VH and VL substitutions in an antibody Fv against a bacterial DUF1918 domain-containing protein

The target is a DUF1918 domain-containing protein from Bacteria.

Target sequence: MFAQVGDRIVVDGIHHEGDRRAGVITAVRHADGAPPYEVRWLDDGRKSLIFPGDEAEIEHSSPTGSKV

Starting antibody Fv, VH and VL, each numbered sequentially along its own chain: VH: QVQLVQSGAEVKKPGSSVKVSCKASGGTSSNYLFGWVRQAPGQGLEWVGSVLPLIGMTNYARKFQGRVTITADKSSNIAYMELTSLRFEDTAVYYCARSTQGGIHGITIDYEGNLAVWGQGTTVTVSS VL: QSALTQPPSASGSPGQSVTISCTGTYNDIDSDQDNSWYQQHAGKVPKLMIFEDNKRSSGVPDRFSGSKSGNTASLTVSGLQAEDEADYYCSSEAMALLTSVFGGGTKLTVL

The predicted pose of the binder on its target:
């Protein structure tokens, strides 16, 4: 798994039963982009340290301006 | 209510070492960030280093690299800071501090990156 | 990562608002750093006032507010009271990296 600061992460069932939770990566500990990550959750603005597995998807950030 | 109680004041000679302890009462420290911050007389706050005991993660301020070791004993709720090769300018009050939020929720560790609870401080005096 | 710069002093009269600045690098390639503010009365241990840029710690009155724009964080104390006279320290941290740094502190005087 690879992530950079500014990427989105989406995780199923992590905080609420059956719900998806989305956040923005705010720090990456390893230089190769490997977990763990610091995440700021979009729903409450709180931060967590996350060790993501198969339940998580990384959505890479788009540059400003409509590239995607 | 969580309280942090530090070991007593120490008088040390230049070139020696000091080990300060910090015991958290009223909970477990495995899930929380512990930080060490010092304050020399009449000066500001200076971060020394931090530990996240749950996963054994540590980091130190660059000026202390090679002289400081921060450890934590998960079973006893005690964190330690050891500073070696003491100099006169290491004379300061050394605080331990801790986040108030922590917990494991599946694949996440919830914590605040700030230092919400502070110990009483340990005065270390380096004198010949 | 660079040092945090605070003015060495600030002052205001009772009932006024005072803003203390803290300037440094809050973002880099490996982290989006958070700002905190600490209050220290003479002879006392520091007290956390603001964390995560703008969140008040438990028991902190709402007349204390924090904000961050670019590389500058600000602490605003509105409705200034005599008890607000203290030293104020900003900090910058990234939790996943266990990094932290403090500003030099600002002595707030209530006139």
């Amino acid at each position: 798994m690879f992530a950079q600061v500014g990427d989105r992460i989406v995780v199923d069932g992590i905080h609420h039963e059956g719900d998806r939770r989305a956040g923005v990566i705010t720090a990456v500990r390893h230089a190769d982009g490997a977990p763990p990550y610091e995440v700021r959750w979009l729903d409450d603005g709180r931060k967590s340290l996350i060790f993501p597995g198969d339940e998580a998807e990384i959505e890479h950030s788009s540059p400003t301006g409509s590239k995607v | 209510q969580v309280q942090l109680v530090q070991s007593g004041a120490e008088v040390k000679k230049p070139g020696s070492s000091v080990k300060v302890s910090c015991k958290a009462s009223g909970g477990t420290s495995s899930n929380y960030l512990f930080g060490w911050v010092r304050q020399a007389p009449g000066q500001g706050l200076e971060w020394v280093g931090s530990v996240l005991p749950l996963i054994g993660m540590t980091n130190y301020a660059r000026k202390f690299q090679g002289r400081v070791t921060i450890t934590a004993d998960k079973s006893s709720n005690i964190a330690y800071m050891e500073l070696t090769s003491l100099r006169f300018e290491d004379t300061a009050v050394y605080y331990c501090a801790r986040s108030t939020q922590g917990g494991i929720h599946g694949i996440t560790i919830d914590y605040e990156g700030n230092l919400a609870v502070w110990g009483q401080g340990t005065t270390v005096t380096v004198s010949s | 990562q660079s040092a945090l710069t605070q003015p060495p002093s600030a002052s205001g009269s009772p009932g006024q608002s005072v803003t203390i600045s803290c300037t440094g690098t809050y973002n880099d390639i490996d982290s989006d750093q958070d700002n905190s503010w600490y209050q220290q009365h003479a002879g006392k241990v520091p007290k956390l006032m603001i964390f995560e840029d703008n969140k008040r710690s438990s028991g902190v009155p709402d007349r204390f507010s924090g904000s961050k724009s670019g590389n500058t964080a600000s602490l605003t104390v509105s409705g200034l009271q005599a008890e607000d006279e203290a030293d104020y320290y900003c900090s910058s941290e990234a939790m996943a990296l266990l990094t932290s740094v403090f500003g030099g502190g600002t002595k707030l005087t209530v006139l």

All structures here are computed models, and every effect described is read from a structure prediction model's score for the interface, not from a measurement.

The first variant combines VH I55→V in CDR-H2 with VL K55→R in CDR-L2. In the starting design, VH I55 packs against target F51, while the VL K55 side chain hydrogen-bonds to the backbone of target G45 and lies close to the like-charged R40. The pair is predicted to be helpful, and this variant becomes the parent. V55 keeps the contact with F51. R55 now hydrogen-bonds to the backbone of target D44 and packs along R46, despite the like charge. The longer reach of arginine may contribute, but the two substitutions are not separated.

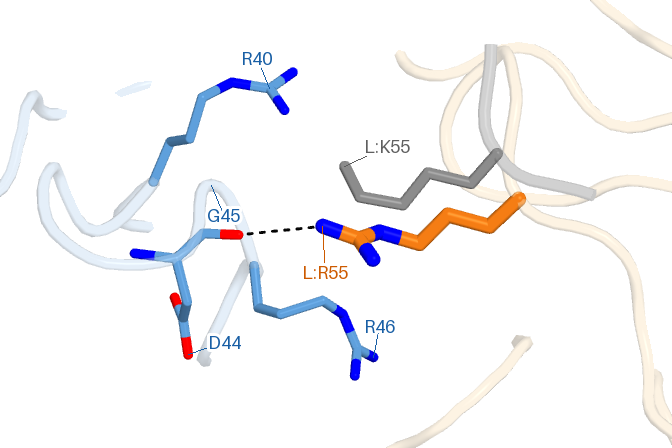
Close-up of VL K55→R, old side chain gray and new one orange, with target R40, D44, G45 and R46 in blue. The close-ups each come from a single predicted structure, whose polar contacts are dashed; a bond that most other predictions lack is treated as absent in the text.

Next come three substitutions in CDR-L1: VL D30→E + D32→K + D34→E. In the parent, D30 and D32 pair backbone to backbone with target V28 and T26, and the backbone of D32 also bonds to K47. D34 forms salt bridges with target R40 and K47. The model expects this set to be very harmful, and the parent is unchanged. No trustworthy arrangement of the complex emerges, so new contacts cannot be read. One plausible factor is K32, which places a positive charge near target K47.

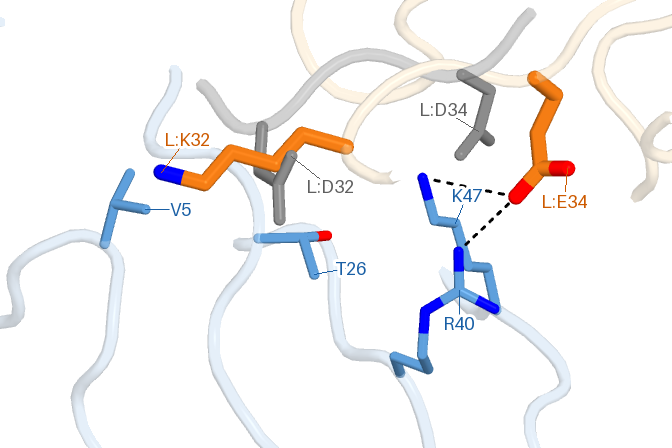
Close-up of VL D32→K and D34→E, with target V5, T26, R40 and K47.

The following variant carries VH T108→L in CDR-H3 plus VL M95→I and A96→I in CDR-L3. T108 packs on target I14 and I50. M95 packs on E38 and L49 and bonds to E38 through its backbone; A96 touches A27, Y37 and E38, with a backbone hydrogen bond to R29. Together these are predicted to be helpful, and the variant becomes the parent. The modelled pose shifts. L108 now reaches target V11, I50 and P52, I95 keeps its packing but loses the backbone bond, and I96 covers A27, V28, R29 and Y37 while still bonding to R29. Added nonpolar surface probably helps, though the credit cannot be divided.

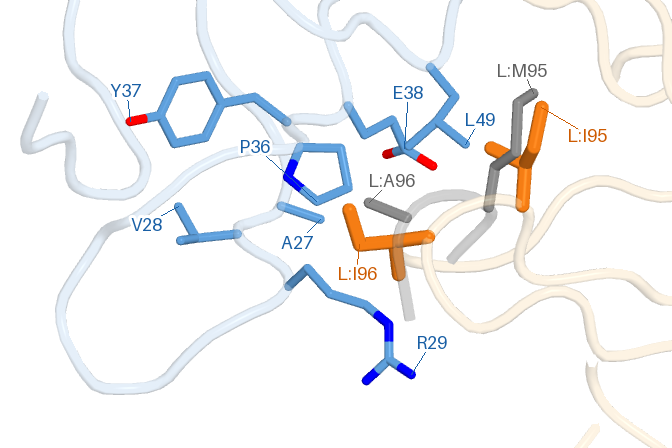
Close-up of VL A96→I and M95→I, with target A27, V28, R29, P36, Y37, E38 and L49.

VH G103→D in CDR-H3 is then joined by VL D34→W and I96→W. G103 has no steady contact with the target, D34 forms a salt bridge with K47, and I96 has the contacts just described. A very harmful effect is predicted, and the parent stands. D103 still touches nothing steadily. W34 packs on target R46 but gives up the charge pairing with K47. W96 packs on A27 and E38 and hydrogen-bonds to E38, yet loses V28, R29 and Y37. The bulk of tryptophan may be too much for the space I96 occupies.

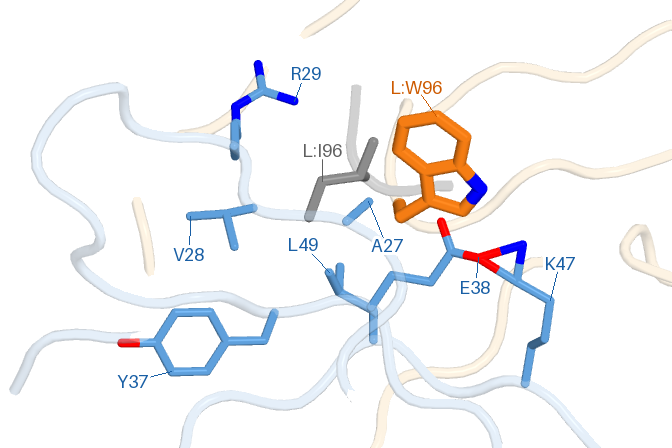
Close-up of VL I96→W, with target A27, V28, R29, Y37, E38, K47 and L49.

Two VH positions change in the next variant, M57→L in CDR-H2 and D110→I in CDR-H3. M57 packs on target R29, and D110 hydrogen-bonds to S48. The combination is predicted to be helpful and is carried forward as the parent. L57 keeps its place against R29. I110 turns to nonpolar packing on target I50, while the neighboring VH E112 picks up a hydrogen bond to S48. Isoleucine against isoleucine is a natural match, which may account for part of the gain.

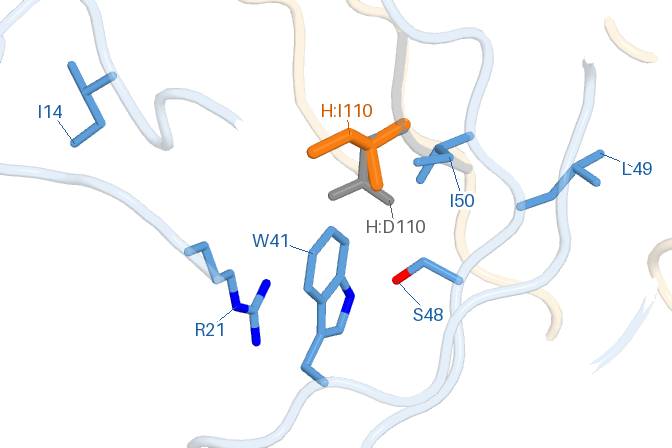
Close-up of VH D110→I, with target I14, R21, W41, S48, L49 and I50.

VH Y111→L in CDR-H3 is tested with VL D32→S in CDR-L1. Y111 pairs backbone to backbone with target L49 and packs its ring on F51; D32 lies at the edge of the contact with E38 and K47. This variant is predicted to be very harmful, so the parent remains. L111 keeps the backbone pairing but packs on L49 instead of F51, and S32 is as peripheral as D32 was. VH E112 also loses its bond to S48. Losing an aromatic partner for F51 is a likely cost, although D32→S could share the blame.

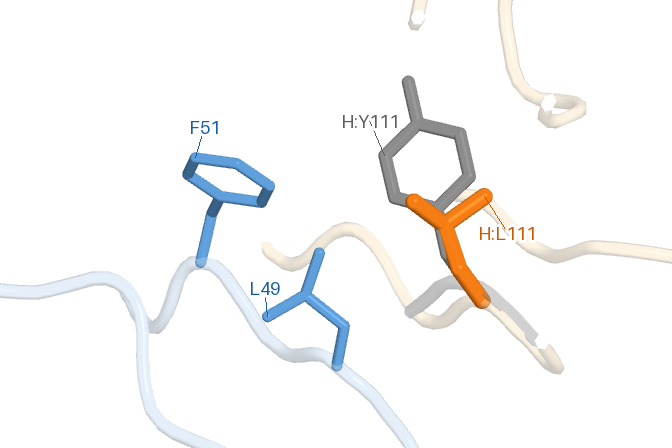
Close-up of VH Y111→L, with target L49 and F51.

Three VH substitutions follow: L52→F in CDR-H2 with Y111→T + E112→A in CDR-H3. L52 packs on target F51, Y111 pairs with L49 and packs on F51, and E112 holds a salt bridge with R46 and a hydrogen bond to S48. Predicted to be very harmful, the set is not carried forward. The model offers no dependable placement, so there are no new contacts to compare. Alanine does remove the negative charge facing R46, which may matter.

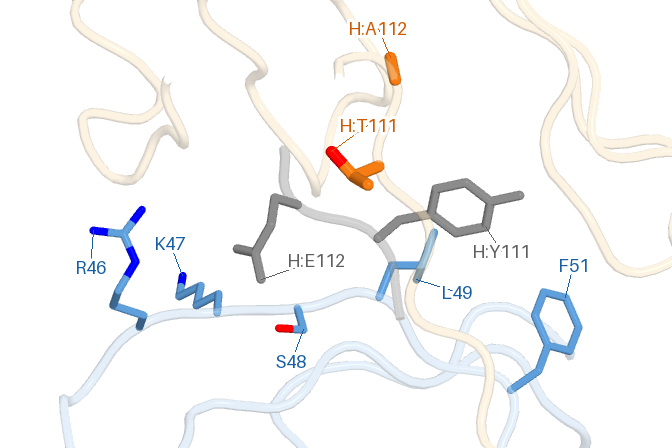
Close-up of VH Y111→T and E112→A, with target R46, K47, S48, L49 and F51.

A single substitution, VH L108→T, comes next. In the parent, L108 packs on target V11 and P52. Alone, this change is predicted to be helpful, and it gives the new parent. T108 packs on I50 and P52, and its side chain hydrogen-bonds to E55 and to the backbone of G53, while its own backbone also bonds to E55. Here the effect belongs to one position: a small polar side chain appears to suit this loop better than a purely nonpolar one.

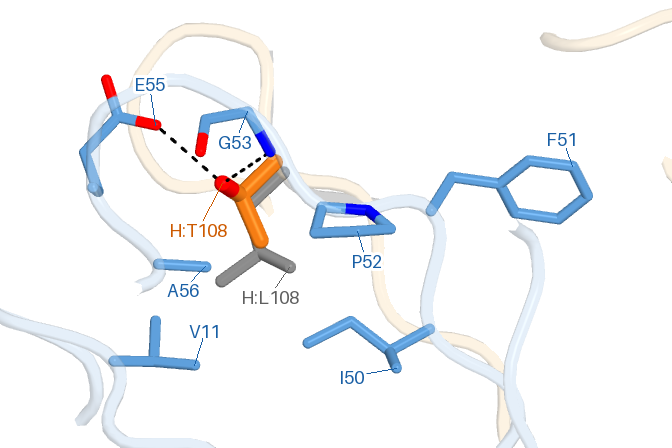
Close-up of VH L108→T, with target V11, I50, F51, P52, G53, E55 and A56.

VH T108→L + E112→V places two nonpolar residues in CDR-H3, at positions where T108 bonds to G53 and E55 and E112 engages R46 and S48. The prediction is very harmful, and the parent is kept. L108 packs on P52 and pairs through its backbone with target F51, but the bonds to G53 and E55 are gone. V112 makes no steady contact. The lost polar and charged interactions offer a reasonable explanation.

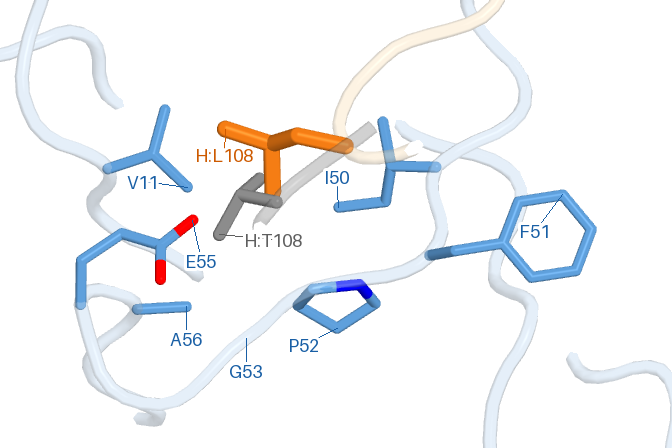
Close-up of VH T108→L, with target V11, I50, F51, P52, G53, E55 and A56.

Another variant joins VH I109→F and Y111→S with VL L97→Y in CDR-L3. I109 pairs backbone to backbone with target F51, Y111 does so with L49 while packing on F51, and L97 only grazes R29. The trio is predicted to be very harmful, leaving the parent in place. F109 and S111 make only faint contacts, and both backbone pairings disappear; Y97 stays marginal near V28 and R29. The loss of pairing along CDR-H3 fits the result, but no single substitution can be held responsible.

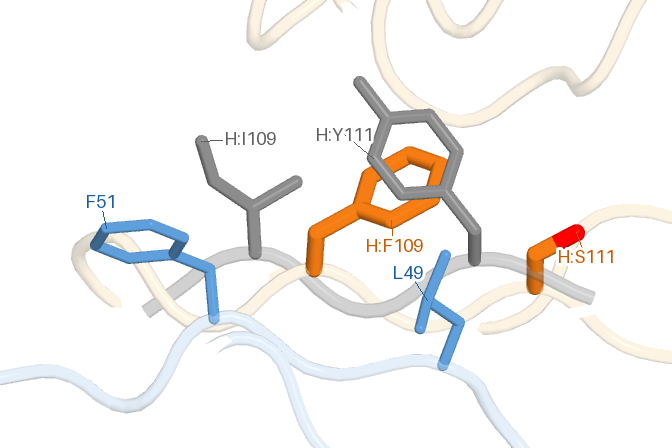
Close-up of VH Y111→S and I109→F, with target L49 and F51.

VH L52→F is now paired with G106→N in CDR-H3. L52 packs on target F51, and G106 sits lightly beside E55. A very harmful effect is expected, and the parent does not change. F52 moves its packing to L49, and N106 packs on E55. Elsewhere, T108 loses I50 and VL D34 loses its packing on K47. The larger residues may disturb their surroundings, but which one does so is unresolved.

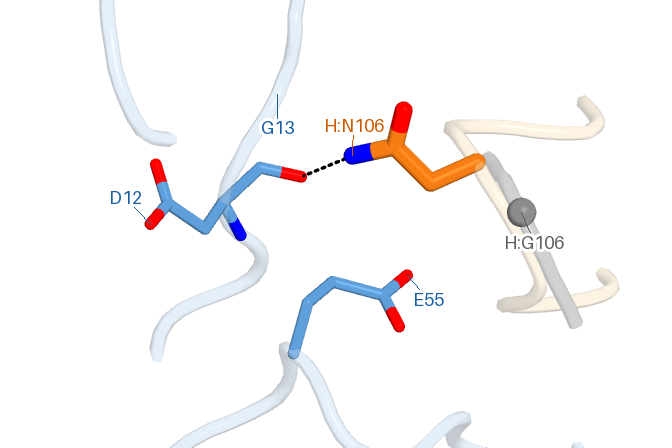
Close-up of VH G106→N, with target D12, G13 and E55.

VH I109→L is combined with VL R55→S and I95→L. I109 pairs with the backbone of target F51; the R55 side chain bonds to the backbones of D44 and G45 and packs on R46; I95 packs on E38 and L49. This set is predicted to be harmless, with essentially no change, and is not carried forward. L109 keeps its pairing and adds packing on F51, S55 hydrogen-bonds to R46, and L95 packs on S48 and L49. Gains and losses may offset one another, since the salt bridge from VH E112 to R46 disappears.

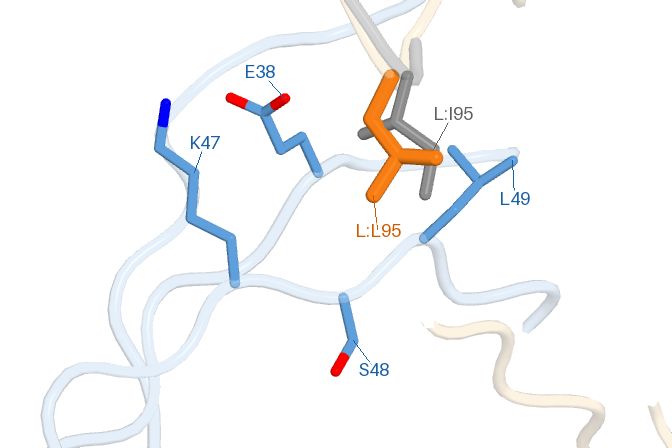
Close-up of VL I95→L, with target E38, K47, S48 and L49.

VH I107→H, VL D32→N and VL I95→F form the next variant. I107 packs on target G53, D32 lies near the like-charged E38 with a backbone bond to K47, and I95 packs on E38 and L49. Together they are predicted to be helpful, and the variant becomes the parent. H107 bonds to E55 through its backbone, the N32 side chain bonds to the backbone of T26, and F95 packs on S48 and L49. Removing the negative charge near E38 may help, although VH H105 loses its contacts with G13 and I14.

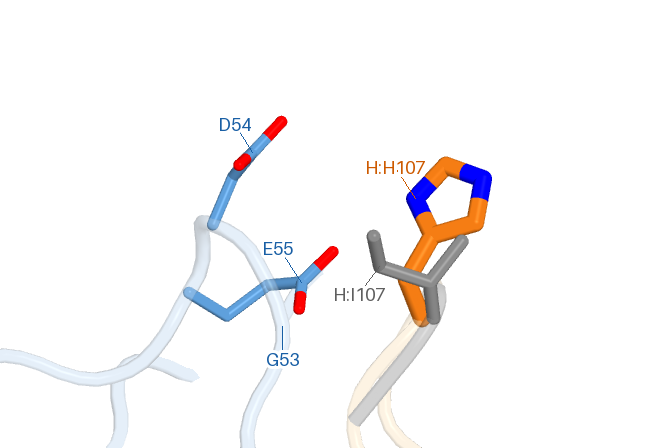
Close-up of VH I107→H, with target G53, D54 and E55.

VH L52→I is tried alongside VL F95→I and I96→A. L52 packs on target F51, F95 on S48 and L49, and I96 across A27, V28, R29, Y37 and E38. The outcome is predicted to be very harmful, and the parent holds. I52 has only slight contact with L49 and F51, and I95 packs on E38 and L49. A96 retains the backbone bond to R29 but none of the side-chain packing. Alanine is probably too small to cover this surface.

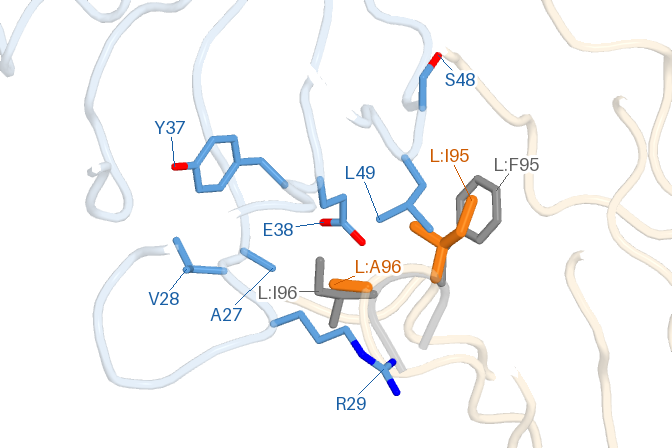
Close-up of VL I96→A and F95→I, with target A27, V28, R29, Y37, E38, S48 and L49.

VH Y111→L then appears with VL D34→T and the framework substitution VL F51→L. Y111 pairs with target L49 and packs on target F51, D34 forms a salt bridge with K47, and VL F51 packs on R46. The variant is predicted to be harmful, and the parent is retained. L111 keeps only the backbone pairing, T34 packs on K47 without a charge to offer, and VL L51 loses steady contact. VL E52 also loses its salt bridge with R46. Fewer aromatic and charged contacts are consistent with the decline.

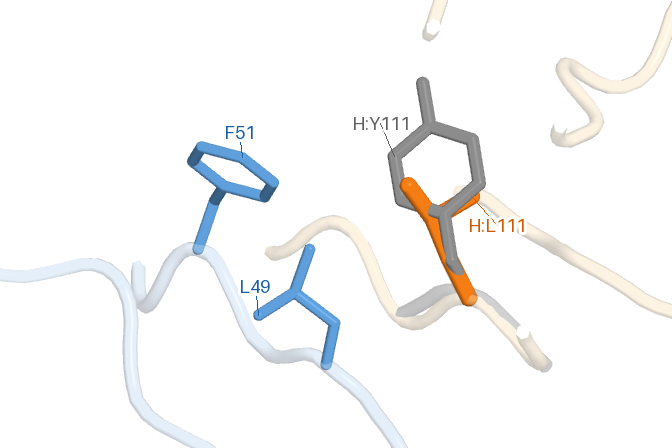
Close-up of VH Y111→L, with target L49 and F51.

VH L52→I is also combined with VL L97→Q + L98→Q. L52 packs on target F51, while L97 and L98 have only slight contact with R29. These three are predicted to be very harmful, and the parent is not replaced. I52 still packs on F51, and both glutamines remain marginal near R29, so the contacts do not explain the size of the effect.

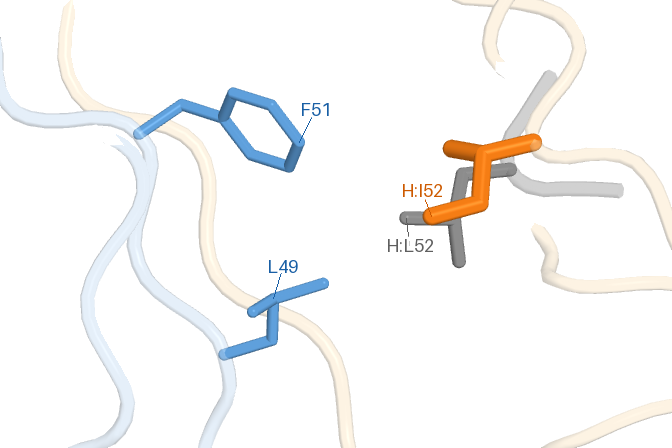
Close-up of VH L52→I, with target L49 and F51.

The overall best is the variant that introduced VH H107, VL N32 and VL F95, predicted to be far better than the starting design.

Best design, VH and VL: VH: QVQLVQSGAEVKKPGSSVKVSCKASGGTSSNYLFGWVRQAPGQGLEWVGSVLPLVGLTNYARKFQGRVTITADKSSNIAYMELTSLRFEDTAVYYCARSTQGGIHGHTIIYEGNLAVWGQGTTVTVSS VL: QSALTQPPSASGSPGQSVTISCTGTYNDIDSNQDNSWYQQHAGKVPKLMIFEDNRRSSGVPDRFSGSKSGNTASLTVSGLQAEDEADYYCSSEAFILLTSVFGGGTKLTVL

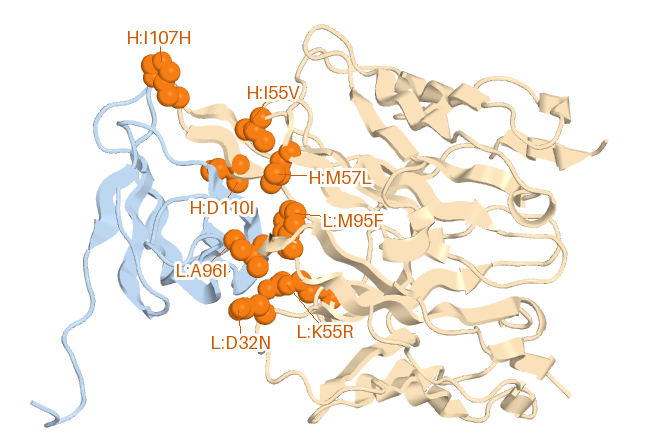
The whole final complex, target pale blue and binder pale orange, with side chains that differ from the start as orange spheres.

The predictions favor a binder whose CDR-H3 runs along target L49 to E55. T108 is the clearest lesson, because L108→T helps on its own: this position wants a small side chain that can hydrogen-bond near G53 and E55. Y111 is best left aromatic against F51, as leucine, threonine and serine all appear in harmful sets. E112 should stay negative opposite R46, and I110 suits nonpolar packing on I50. In CDR-H2, L52 is best kept, since both phenylalanine and isoleucine occur only in harmful combinations. In VL, residue 96 favors a mid-sized nonpolar side chain: isoleucine arrives in a helpful set, tryptophan and alanine in harmful ones. Position 95 is more permissive, taking isoleucine, leucine or phenylalanine. D34 should keep its charge and length near K47, while N32 is preferable to lysine or serine. R55 looks useful but not essential, given the harmless set containing serine. Apart from T108, these preferences come from combined substitutions and remain tentative. What to avoid is trading away charges that face R46 and K47, or altering the bulk of side chains already packed on F51 and around R29.